# Shaping a nanobody against a Sphingobacterium response regulator domain

Target, a response regulatory domain-containing protein from Sphingobacterium: MDTKSKCKIVYADDAMIHHVMMKAMAQSHSLDLVYCASNGRDLINYLIEHPKTLPEVCILDLHMPILNGIETAKIVRDKFPSIRIFGLTSSSDESERIEMLAGGVEQIFSKEDMSALLQQIC

Starting nanobody (VHH): EVKLVESGGGLVQPGGSLRLSCAASGFNFSEAFFGWYRQTPGKQRDLVADIYISDIAVYGDSVKGRFTISRDNTKNTVYLQMNSLKPEDTAVYYCAAQERYNTEGEYWGQGTQVTVSS

Predicted structure:
């Protein structure tokens, strides 16, 4: 697989163990995970600072400190409309799912289904 | 010791203006992200405005067009200019900071009350 042509993704989650898991899974799916953010503000700053190398996909945990996944999705949709947004969360709350989708999230997966997400996004 | 001290809150009539200030010390101000958040009793804290190192700002939907966040690196101070105030803007307003290179470094002020009452 040519690494220069890999699909670029970013991930935001407040738990370091989830960063480690995503890094391993992205590598096994031949995805270029260019940044793991600890919260939505950290993610938005990364995107602002790298305007010429934006990722194709942004994966958001719902429950994060500072900016949560719903708030983050709305900002990414408004400021970086070329980025596709997916949710990856442990929450099964129906109202939170509706809010994420309304905020520009294309589809939401449970964290148990991380592999299914990664197979689908690029 | 990190300190964030808000000021400028108070009572104002609908349609009025207030300017909040957040004086920051104890960390590298120019390499930090800042924001204003607000909370009413019994509700979750809402984003009002964030300002990034490049001075790009983002706003909550309910304040867009009425509020402006800015920063002055020479005074280590973040501002929130609030115009066209409405009763729904009544809340405790908190200054928040996060260090760019320490993603675990999150700091909050004690808050300043803003009351918009007819």

Residues are numbered sequentially along each chain, not by an antibody scheme. Every structure and binding outcome described here was predicted by computer, and none was measured.

The target's site combined helical residues (R41, I44, N45, I48, E49, K74, I75, R77, D78 and K79) with loop residues (S38, N39, P65, I66 and L67), mixing hydrophobic surface with charges. In the starting model, the nanobody's CDR1 lay against target R41 and N45, CDR2 covered the helical surface, and CDR3 reached target S38, E49 and I66. From the framework, Y37 hydrogen-bonded to target R41 and L47 rested on target L67.

All replacements were in the nanobody, and each mutant was made from and compared with the best design so far.

## 1. I56L

In CDR2, I56, which rested against target I48, became leucine. This was expected to reduce affinity, and isoleucine stayed. The mutant could not be placed reliably on the target. Because the two side chains are equal in size, the position of the branch may have mattered.

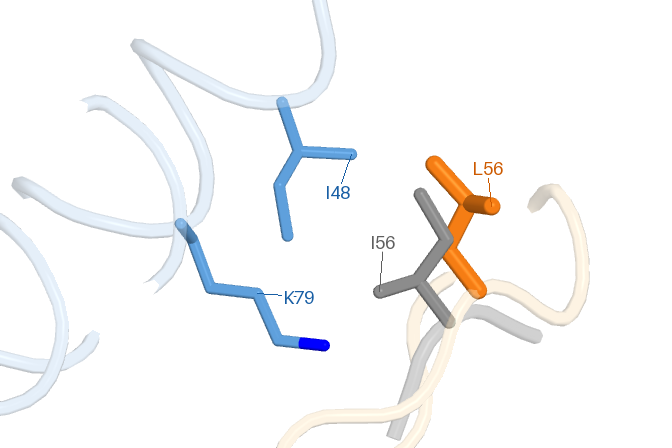
I56L is shown near target I48 and K79, with the old side chain gray, the new one orange and target residues blue. Only one of the repeated predictions is pictured each time, with dashes for its possible hydrogen bonds; the description keeps to bonds found in a majority of the models.

## 2. Y52T

Threonine replaced CDR2's Y52, whose ring lay across target R41, I44, N45 and I48. A large reduction in affinity was expected, so the mutant was dropped. No dependable binding arrangement emerged. Threonine was probably too short to cover that stretch of helix.

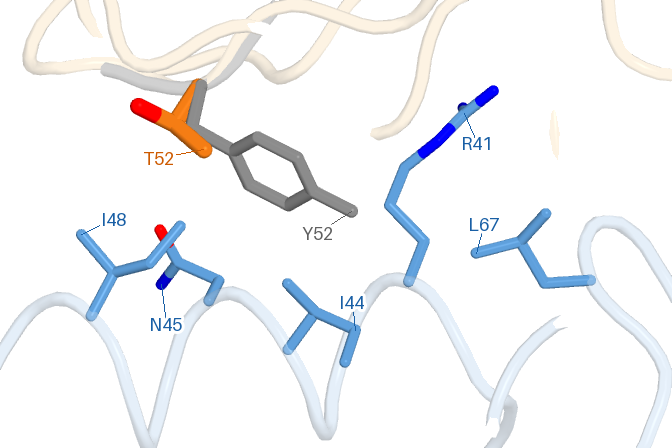
Y52T is laid onto the earlier design's pose, beside target R41, I44, N45, I48 and L67.

## 3. D50T

D50 in CDR2 formed a salt bridge with target R41 and was changed to threonine. The replacement was expected to reduce affinity sharply and was not kept. The nanobody's position became uncertain, plausibly because a neutral hydroxyl could not balance arginine's positive charge as a carboxylate had.

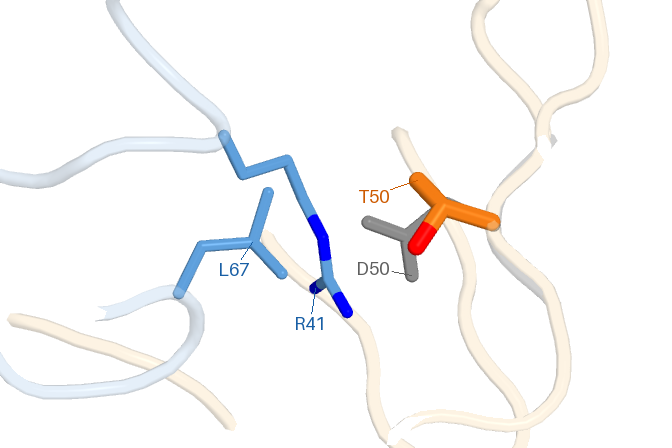
D50T is overlaid on the earlier design's pose, near target R41 and L67.

## 4. Y52E and I56F

This mutant put glutamate in place of Y52, which covered target R41, I44, N45 and I48, and phenylalanine in place of I56, which also touched I48. Together they were expected to reduce affinity greatly, and both were discarded. There was no trustworthy model of the complex. A charge beside hydrophobic residues, extra bulk at position 56, or both could have been responsible.

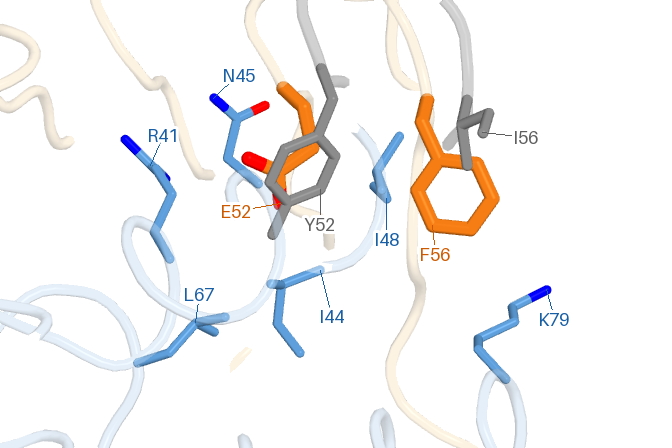
Y52E and I56F appear with target R41, I44, N45, I48, L67 and K79.

## 5. Y52N

Asparagine took the place of Y52 over the target helix running from R41 to I48. Expected affinity fell steeply, so tyrosine remained. The prediction gave no secure placement. A small amide can form hydrogen bonds, but it presumably lacked the ring's broad packing surface.

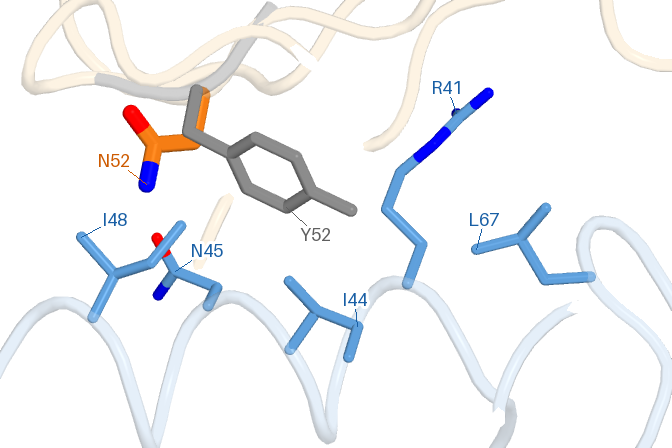
Y52N is superimposed on the earlier design's pose, with target R41, I44, N45, I48 and L67.

## 6. G35D and Y52Q

G35 in CDR1, which only grazed target R41, became aspartate, while Y52, lying on target R41, I44, N45 and I48, became glutamine. The pair was expected to reduce affinity severely and was set aside. Its contacts could not be read with confidence. Losing the ring may have been enough, as in mutants 2 and 5, so the effect of G35D remained unknown.

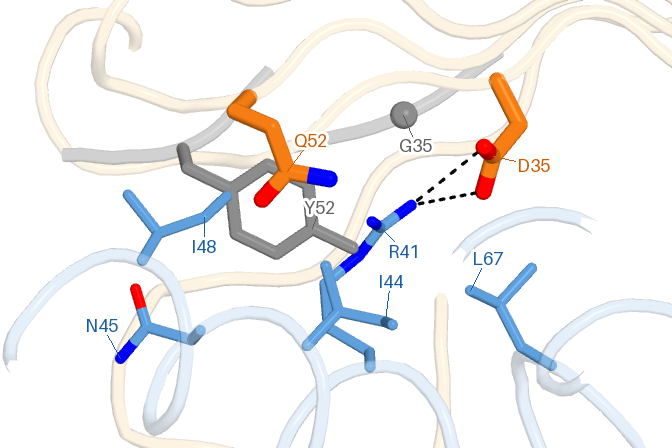
Y52Q and G35D are drawn with target R41, I44, N45, I48 and L67.

## 7. T103P

In CDR3, T103 leaned on target S38 and was exchanged for proline. A reduction in affinity was expected, leaving the starting nanobody as the best design so far. The mutant's orientation was unresolved. Proline restricts the backbone and may have disfavored the shape CDR3 needed to meet the target loop.

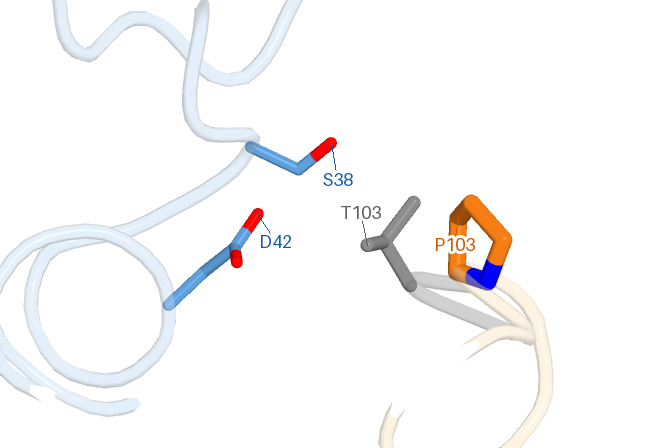
T103P is laid onto the earlier design's pose, near target S38 and D42.

## 8. V58T

V58 in CDR2, which touched target I75, became threonine, exchanging a methyl group for a hydroxyl. This was expected to enhance affinity greatly, and T58 was carried forward.

The new residue touched both I75 and K79 of the target. CDR3 gained interactions too: Q98 hydrogen-bonded to target R41, E106 formed a salt bridge with the same arginine, and the T103 backbone hydrogen-bonded to target N39. Threonine probably suited a border between hydrophobic and charged surface, keeping valine's shape while adding polarity. The distant gains suggested that the whole nanobody sat more snugly.

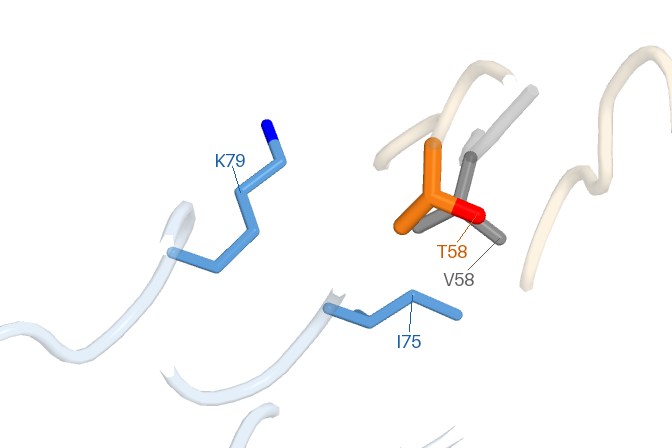
V58T is shown beside target I75 and K79.

## 9. S54A and T58V

S54 in CDR2, at the fringe of target I48, became alanine, and T58, against target I75 and K79, reverted to valine. The combination was expected to reduce affinity markedly, so S54 and T58 stayed. No reliable complex was obtained. Given mutant 8, the reversion was the likely cause, although alanine's share could not be separated.

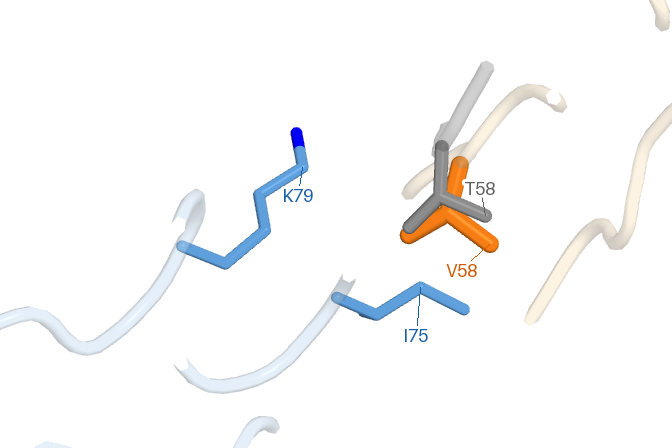
T58V is shown with target I75 and K79.

## 10. E104N

E104 in CDR3 had no lasting contact with the target and was replaced by asparagine. Affinity was expected to decline, and the replacement was dropped. Asparagine made no consistent contact either, so the contacts did not explain this result.

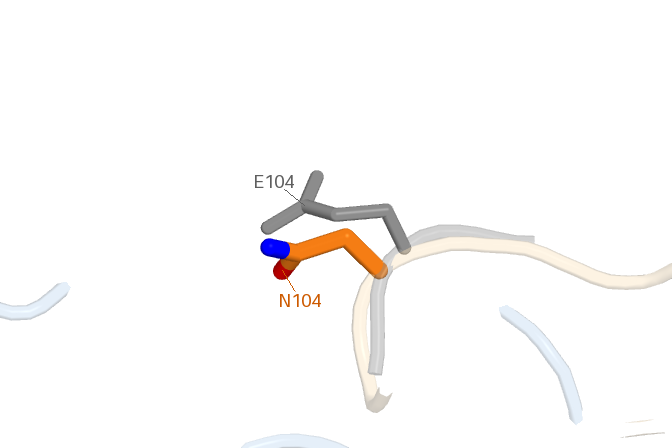
E104N is shown with no target residue near enough to draw.

## 11. I56V

Valine shortened I56, the CDR2 residue against target I48, by one carbon. The replacement was expected to enhance affinity and joined T58 in the best design so far. V56 still rested on target I48. Valine and isoleucine both branch at the beta carbon, whereas the leucine of mutant 1 branches farther out, so this position seemed to prefer a compact, beta-branched side chain.

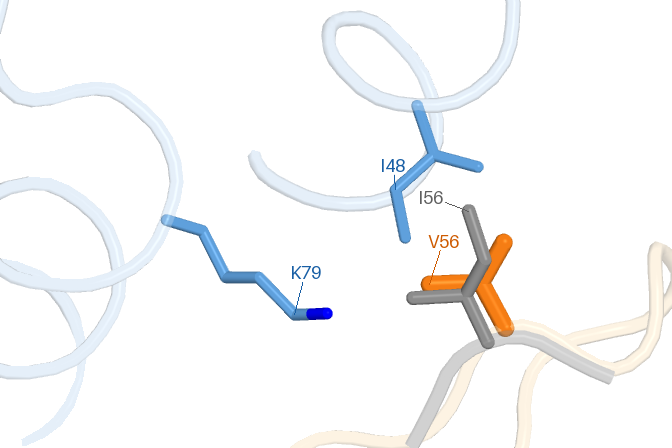
I56V appears next to target I48 and K79.

## 12. F33I

Isoleucine replaced CDR1's F33, which lay against target R41 and N45. A large loss of affinity was expected, and phenylalanine was retained.

I33 touched the same residues, and framework D61 gained a salt bridge with target K74. In CDR3, however, Q98 lost target I66, and T103 lost both its contact with target S38 and its backbone hydrogen bond to N39. The flat ring may have held the nanobody at an angle that let CDR3 engage. Keeping a residue's own partners did not preserve the rest of the interface.

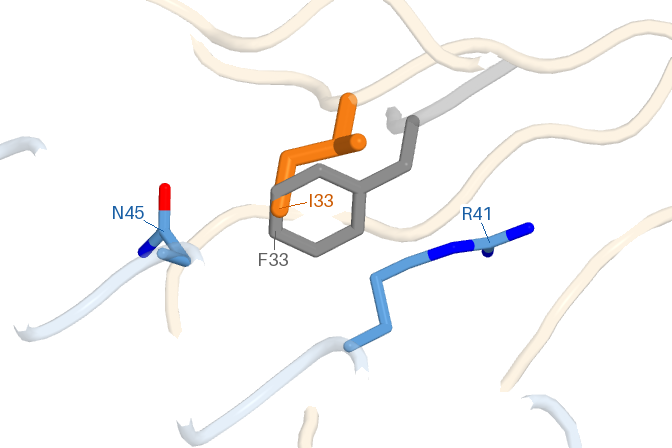
F33I is drawn beside target R41 and N45.

## 13. T103P

Proline was tried again at T103, which now both touched target S38 and hydrogen-bonded through its backbone to target N39. In this background it was expected to reduce affinity strongly, and it was rejected.

P103 made no persistent contact, and the nanobody shifted. Salt bridges disappeared between nanobody D61 and target R77, nanobody K64 and target D78, and nanobody E106 and target R41. Proline's rigidity or its missing backbone NH probably disturbed the loop, with effects reaching across the site.

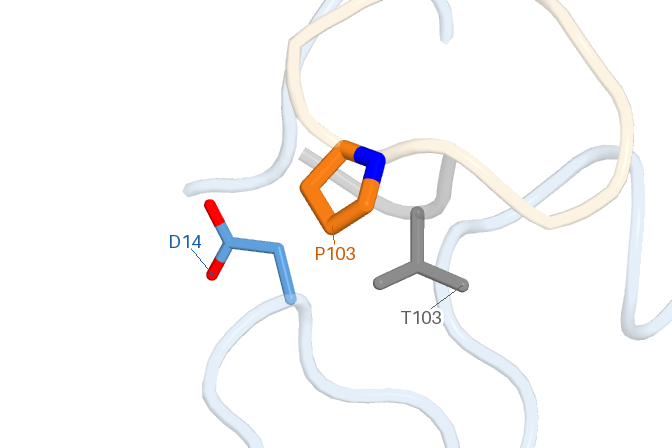
T103P is shown near target D14, with the old binder laid onto the new pose.

## 14. N102D

N102 in CDR3, which just brushed target I66, became aspartate. The mutant was expected to have much lower affinity and was not carried forward. D102 had no stable target partner, and losing so faint a contact hardly explained the outcome. One possibility was that another negative charge near the nanobody's own E104 and E106 altered the loop.

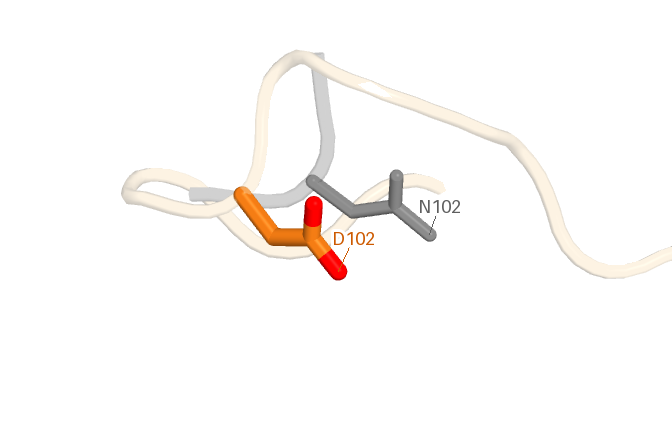
N102D is pictured without target residues, as none lay close enough.

## 15. Q98E

Q98 in CDR3 hydrogen-bonded to target R41 and rested on target I66, and it was changed to glutamate. This was expected to reduce affinity substantially, so glutamine stayed. The binding geometry was left in doubt. Although glutamate can pair with arginine, target R41 already had nanobody D50 and E106 as partners, and another acid may have crowded too much negative charge together.

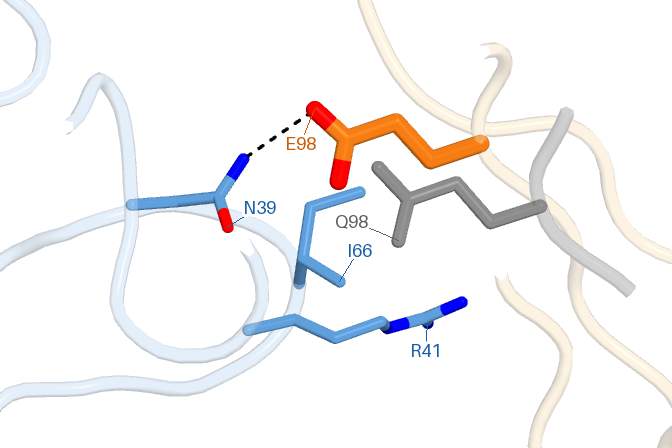
Q98E appears with target N39, R41 and I66.

## 16. F34M and E106Q

F34 in CDR1, which had no regular target contact, became methionine. E106 in CDR3, which formed a salt bridge with target R41 and touched target I66, became glutamine. The pair was expected to enhance affinity, and both were kept.

M34 likewise made no sustained contact, while Q106 hydrogen-bonded to target R41 and no longer rested on I66. The neutral amide may have eased charge crowding around the arginine, or methionine may have adjusted the nanobody's internal packing. Neither replacement was tested alone, so neither could be given the credit.

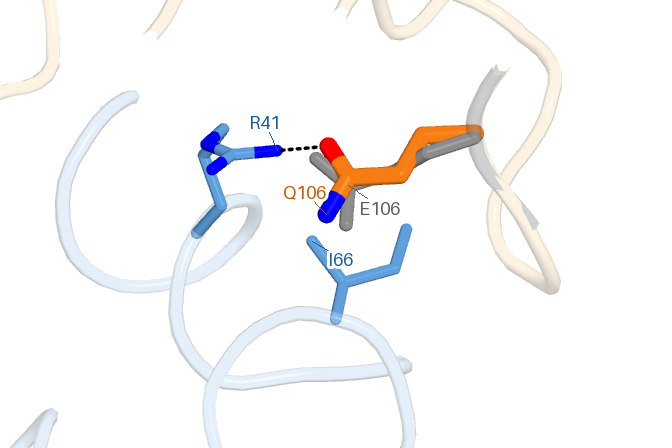
E106Q is shown beside target R41 and I66.

## The final design and what the target favors

The best design overall carried F34M, I56V, V58T and E106Q: EVKLVESGGGLVQPGGSLRLSCAASGFNFSEAFMGWYRQTPGKQRDLVADIYISDVATYGDSVKGRFTISRDNTKNTVYLQMNSLKPEDTAVYYCAAQERYNTEGQYWGQGTQVTVSS

Its interface was modelled with confidence, and its expected affinity was far higher than that of the starting nanobody.

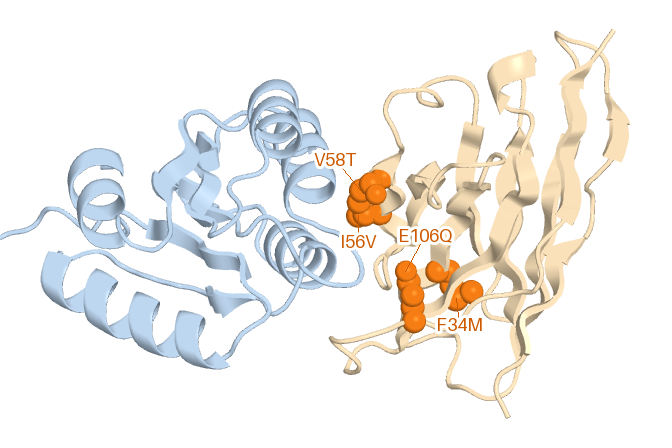
The whole final complex shows the target in pale blue and the binder in pale orange, with side chains that differ from the start as orange spheres.

The predictions favored an interface built around target R41. The nanobody supplied an acid at D50, aromatic rings at F33 and Y52, and neutral hydrogen-bonding partners at Y37, Q98 and Q106, the last supported only in combination with M34. In CDR2, small beta-branched residues fared best: hydrophobic V56 against target I48, and more polar T58 against target I75 and K79.

Farther out, nanobody T103 met target S38 and N39, and the backbone of nanobody A57 hydrogen-bonded to target K79. Nanobody R100, D61 and K64 formed salt bridges with target E49, R77 and D78, respectively. These charged positions were never varied, and D61 and K64 each also sat near a like charge on the target.

The predictions argued against removing the rings at nanobody positions 33 and 52, losing the acid at 50, and placing leucine at 56, valine at 58 or proline at 103. They also disfavored new acids at 98 and 102 and asparagine at 104, so charge in CDR3 had to be judged position by position, even where a residue scarcely met the target.